The surface this nanobody covers is made of a loop bearing histidine, methionine, lysine and tyrosine, a largely hydrophobic patch of neighbouring strands, and the start of a helix. It belongs to a Txe/YoeB family addiction module toxin from the Burkholderia cepacia complex. All structures and outcomes here are computed predictions, and none has been tested in the lab.

Target sequence: MARGVLFSPIAWDEYLEWVGDTAAFEKINRMLSECRRDPMKGTGSPEILRHMKPYMSRRITQKHRIVYGATAENILVVRCKDHYGDK

Starting nanobody: DVQLVESGGGLVNPGGSLRLSCAASGRTFSSLTLGWFRQAPGKEREFVVAIDWFGGTFDAVSLEGRFTISRDNAKNTVYLQINSLRPEDTAVYYCASARGNYVRNPGDPSDYDYWGQGTLVTVSS

Numbering runs sequentially along each chain, with no antibody scheme. At the start, the binder's CDR2 lies along the target loop: binder T57 and D59 pair backbone to backbone with target K53 and H51, while binder D52, F54 and F58 gather around target Y55. Framework residue V61 rests against target H51. From CDR3, Y102 and R104 reach the target helix. Each mutant is made from, and compared with, the best design so far, called the working design.

## Mutant 1: F58L

F58L leaves predicted binding about the same, so the starting sequence remains the working design. The CDR2 phenylalanine touches target M52 and Y55, whereas leucine reaches only M52. The ring's contact with Y55 therefore seems dispensable.

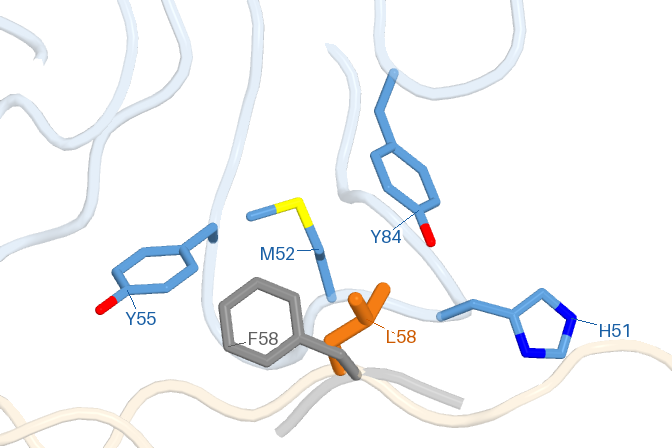
F58L, with the old side chain in gray, the new one in orange, and target H51, M52, Y55 and Y84 in blue. Only one of the repeated predictions is pictured each time, with dashes for its possible hydrogen bonds; a bond that most other predictions lack is treated as absent in the text.

## Mutant 2: F58Y, Y102W, V103P

With F58Y, Y102W and V103P together, the modelled interaction gets stronger, and all three enter the working design. In CDR3, Y102 lies against target P9 and I10. The larger tryptophan spreads over L6, S8, P9 and V78 and hydrogen bonds to Y55. Binder Y58 touches target M52 but no longer Y55, and P103 gives up the valine's glancing contact with target I10.

Elsewhere, binder D59 loses a hydrogen bond to target H51, and binder R104 no longer sits close to the similarly charged target R79. The indole's broad coverage is a plausible source of the gain, but no mutation is tested alone.

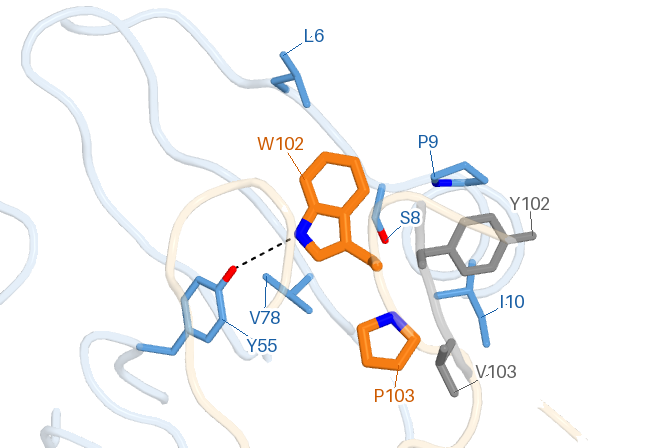
Y102W and V103P beside target L6, S8, P9, I10, Y55 and V78.

## Mutant 3: N105D

N105D makes no real difference to predicted binding and is not kept. Neither side chain at this CDR3 position makes lasting contact with the target, which may be why the added charge matters little. Binder W53 picks up a contact with target L76, without evident benefit.

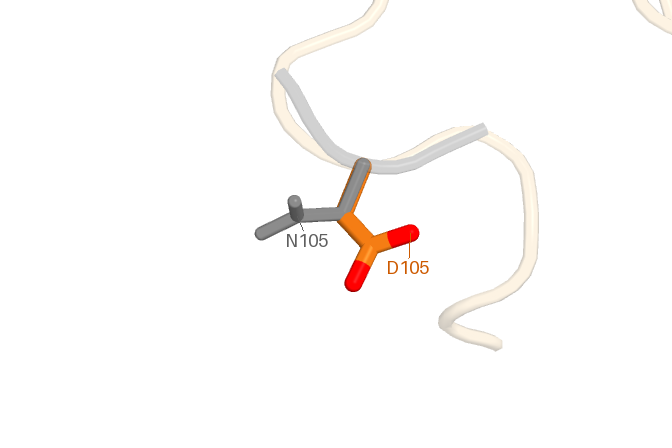
N105D, with no target residue near enough to draw.

## Mutant 4: D52V

The D52V mutant is expected to be a far weaker binder, so D52 stays. This CDR2 aspartate both touches target Y55 and hydrogen bonds to it. Valine's side chain cannot make that bond, and the nanobody is no longer placed reliably on the target. The polar contact, or the loop shape that aspartate supports, probably matters.

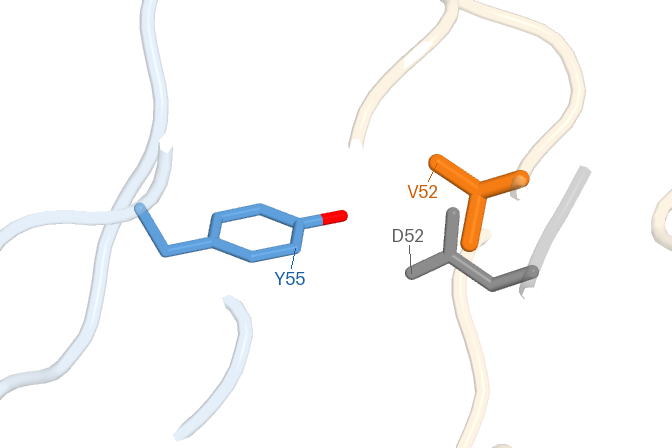
D52V next to target Y55.

## Mutant 5: F54G

Predicted binding is much weaker with F54G, which is discarded. The CDR2 phenylalanine nestles against target Y55, T71 and L76, and without it no convincing complex emerges. Glycine removes the hydrophobic ring and loosens the backbone, and either could contribute.

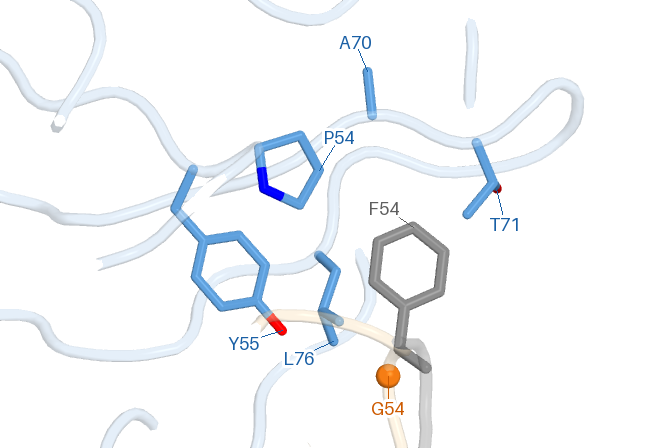
F54G with target P54, Y55, A70, T71 and L76.

## Mutant 6: T57L

T57L weakens the modelled interaction, and threonine is retained. Besides pairing through its main chain, binder T57 makes a side-chain hydrogen bond to the backbone of target K53. The leucine mutant's placement is uncertain. Leucine lacks both the hydroxyl and the beta branching that favors an extended backbone, so it may support this pairing less well.

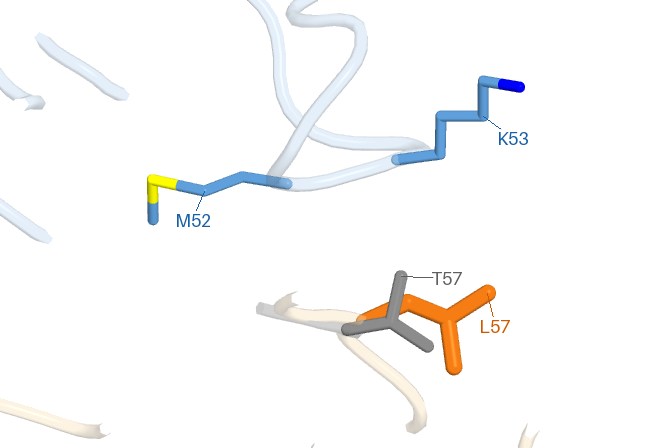
T57L alongside target M52 and K53.

## Mutant 7: G56F

With G56F, predicted binding is far weaker, and the working design is unchanged. The CDR2 glycine only grazes target K53, P54 and Y55, yet the mutant has no dependable binding position. There may be no room for a ring so close to the target loop, or the turn may need glycine's backbone freedom.

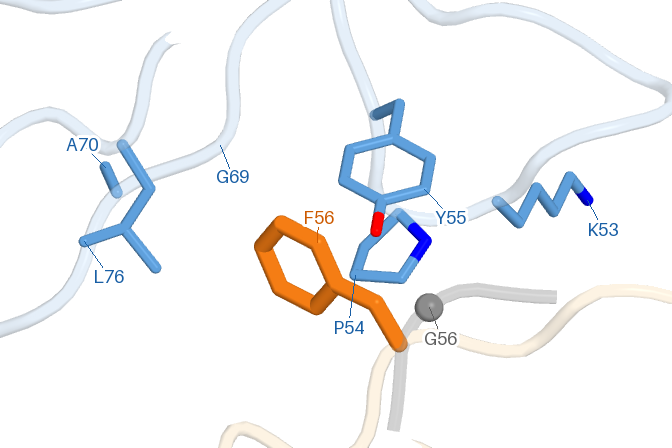
G56F among target K53, P54, Y55, G69, A70 and L76.

## Mutant 8: Y58N

Y58N is expected to bind about as well as the working design, which keeps its tyrosine. Asparagine still touches target M52. Binder D59 regains its hydrogen bond to target H51, while binder W102 loses its bond to target Y55. Position 58 apparently does not require an aromatic ring.

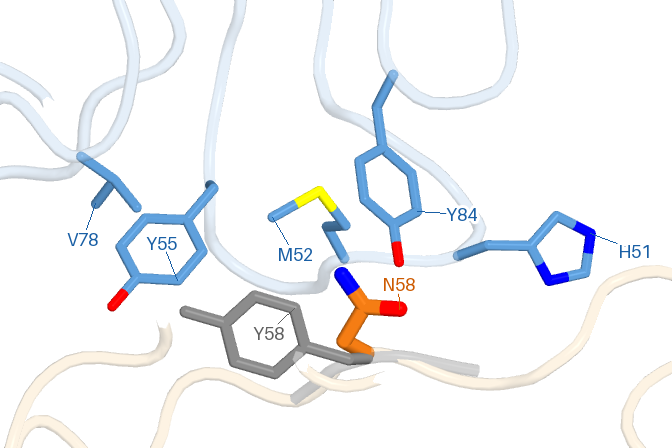
Y58N with target H51, M52, Y55, V78 and Y84.

## Mutant 9: Y58R

The modelled interaction gets weaker with Y58R, so it is set aside. Tyrosine rests on target M52, but the arginine mutant cannot be positioned with confidence. A long, charged side chain plausibly suits that greasy neighbour less well than the neutral residues tried so far.

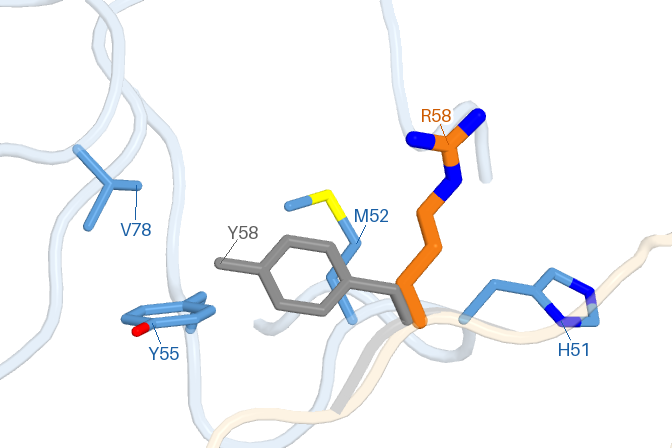
Y58R near target H51, M52, Y55 and V78.

## Mutant 10: G56S

G56S makes predicted binding much weaker and is dropped. Glycine's light contact with target K53, P54 and Y55 gives way to a poorly defined complex. Since little serine fares as badly as phenylalanine, the likely requirement is glycine itself, for its close approach or its unusual backbone angles.

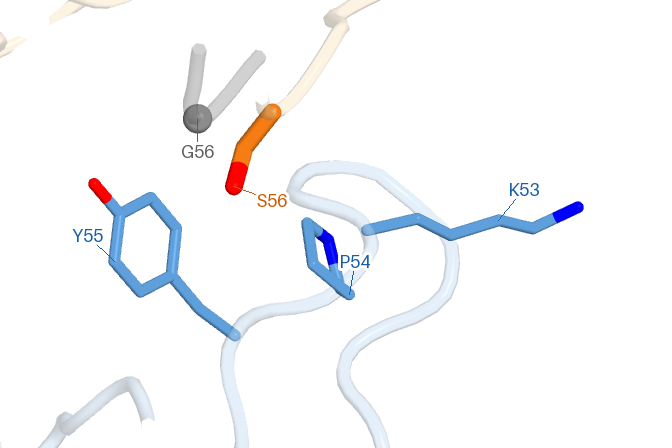
G56S beside target K53, P54 and Y55.

## Mutant 11: D52Y, T57D, R104L

Combining D52Y, T57D and R104L is expected to give a far weaker binder, and none is carried forward. The original residues hydrogen bond to target Y55, K53 and R79, respectively, and R104 also leans on target I10. No trustworthy arrangement emerges for the mutant. Earlier losses at 52 and 57 make those positions suspects, while the effect of R104L cannot be separated.

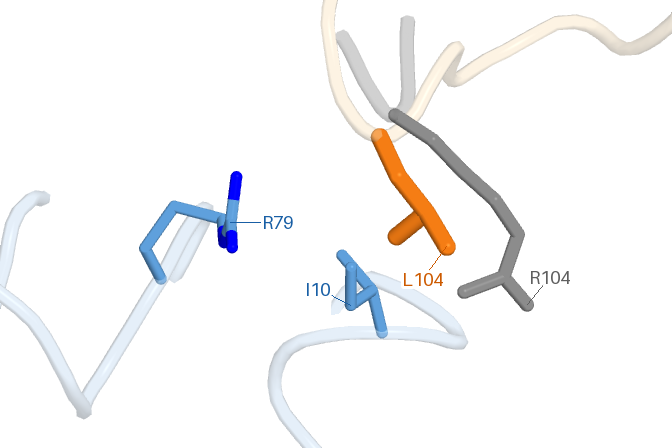
R104L, laid onto the earlier design's pose, with target I10 and R79.

## Mutant 12: D52N, F54L, T57L

The modelled interaction gets much weaker with D52N, F54L and T57L, so the working design stands. These alter binder residues that contact target Y55, T71, L76 and K53, and the new contacts are too uncertain to read. D52N and F54L look conservative, but T57L is already harmful alone, so neither can be judged individually.

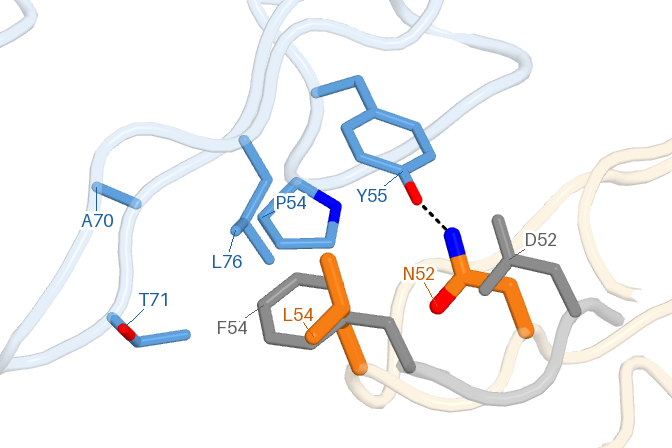
F54L and D52N with target P54, Y55, A70, T71 and L76.

## Mutant 13: Y58W

Predicted binding is weaker with Y58W, and it is not adopted. Tryptophan keeps tyrosine's contact with target M52 and extends to Y55 and V78, while binder D59 recovers its hydrogen bond to target H51. These contacts do not explain the loss, though the bulky ring might strain the fit.

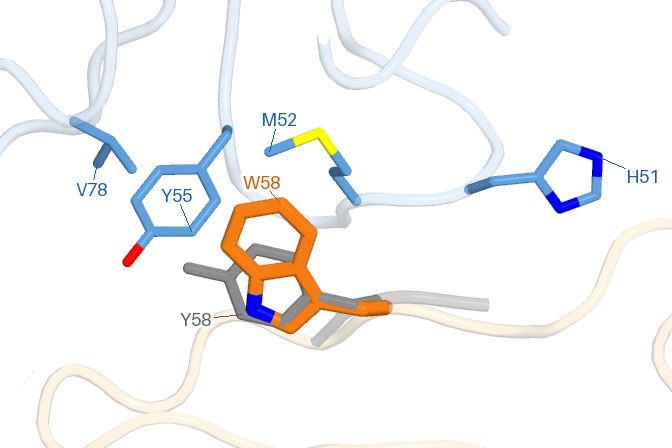
Y58W against target H51, M52, Y55 and V78.

## Mutant 14: D52G, G56A, R104S

Together, D52G, G56A and R104S leave predicted binding far weaker, and all are discarded. They remove the aspartate that bonds to target Y55, add a methyl beside the target loop and shorten the side chain touching target I10. The complex is left unresolved. Given the single mutants, either CDR2 change could be enough.

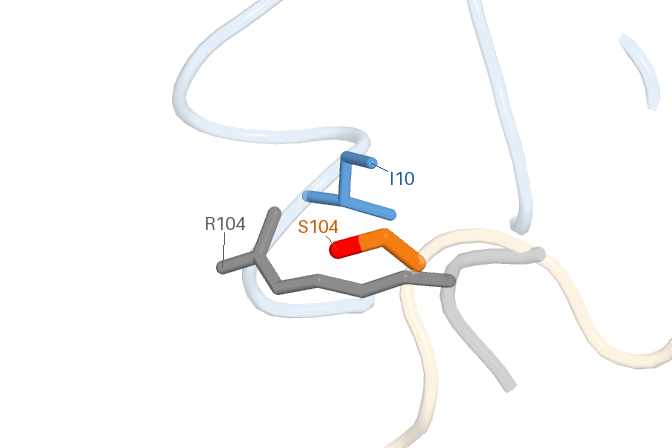
R104S, superimposed on the earlier design's pose, with target I10.

## Mutant 15: W53T

The W53T mutant is expected to be a stronger binder and becomes the working design. Neither residue at this CDR2 position holds a steady contact with the target, but the neighbouring F54 changes partners, leaving target Y55 and T71 for L6, S8 and V78. Binder W102 also loses its hydrogen bond to target Y55. The benefit looks indirect: removing a bulky neighbour may let the phenylalanine settle onto the hydrophobic strands.

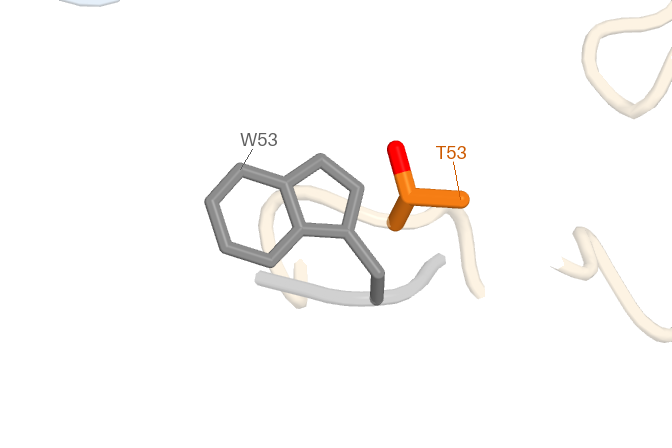
W53T, with no target residue within drawing distance.

## Mutant 16: G56M, Y58K, D59T

With G56M, Y58K and D59T, the modelled interaction gets far weaker, and none is kept. In the working design, the G56 backbone now hydrogen bonds to target Y55, Y58 touches target M52, and D59 holds target H51 through backbone and side chain. The mutant finds no reliable docking position. Losing glycine and putting a charge at 58 both echo earlier losses, leaving the role of D59T unknown.

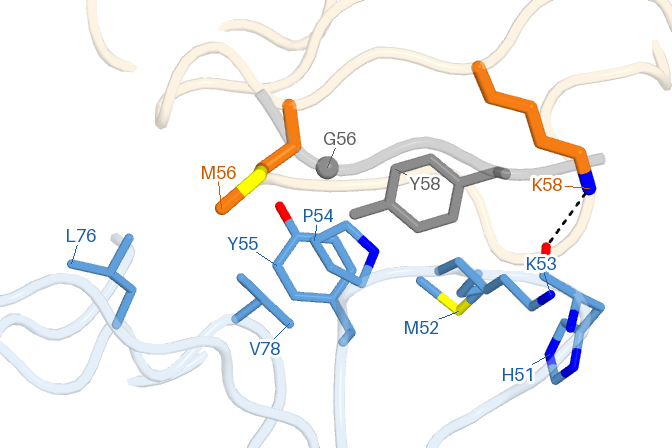
G56M and Y58K with target H51 through Y55, L76 and V78.

## Mutant 17: N101G

Predicted binding is stronger with N101G, which joins the working design. This CDR3 position has no persistent target contact before or after, and binder T57 loses its side-chain hydrogen bond to target K53. The contacts thus do not account for the gain. Glycine may simply ease the loop conformation next to binder W102.

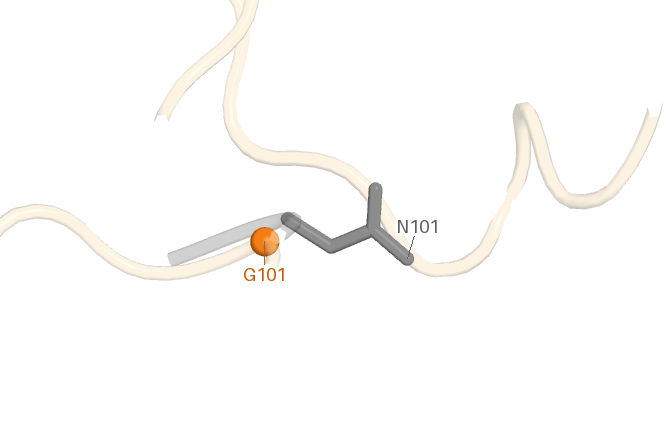
N101G, with no target residue close enough to show.

## Mutant 18: Y58E

Y58E is expected to be a much weaker binder, so tyrosine stays. Glutamate still touches target M52, and contact alone does not explain the drop. A reasonable inference is that partly burying a carboxylate beside methionine is costly, since neutral asparagine is tolerated and arginine is not.

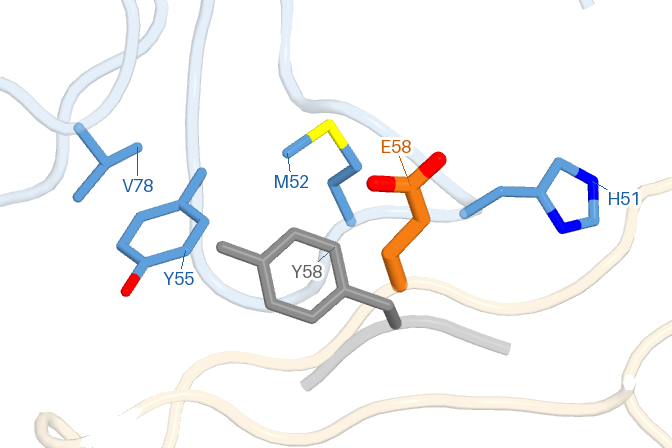
Y58E beside target H51, M52, Y55 and V78.

## The resulting design and what the target wants

The best design overall is mutant 17, which carries W53T, F58Y, N101G, Y102W and V103P. Its predicted binding is far stronger than that of the starting nanobody, and its interface is modelled with confidence.

Final sequence: DVQLVESGGGLVNPGGSLRLSCAASGRTFSSLTLGWFRQAPGKEREFVVAIDTFGGTYDAVSLEGRFTISRDNAKNTVYLQINSLRPEDTAVYYCASARGGWPRNPGDPSDYDYWGQGTLVTVSS

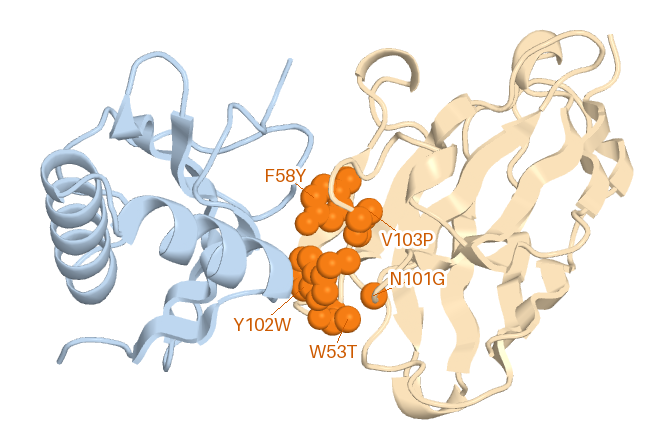
The whole final complex, with the target in pale blue, the binder in pale orange and side chains that differ from the start as orange spheres.

The predictions favor a CDR2 that fits closely along the target loop. That means aspartate at binder position 52 to hydrogen bond with target Y55, glycine at 56, and backbone pairing from T57 and D59 to target K53 and H51, with binder V61 also against H51. Position 58, on target M52, accepts neutral residues as different as leucine, asparagine and tyrosine.

They also favor aromatic cover for the strands and helix. Binder F54 ends up across target L6, F7, S8, L76 and V78, and binder W102 on S8, P9 and I10, although the tryptophan's benefit is seen only in combination. Binder R104 makes a backbone hydrogen bond to target R79 despite their like charges, and is never changed alone. Next to the aromatics, smaller residues are preferred, threonine at 53 and glycine at 101, even without steady contacts of their own.

To preserve predicted binding, avoid a side chain at 56, a charge or tryptophan at 58, hydrophobic replacements for D52 or T57, and stripping away the F54 side chain.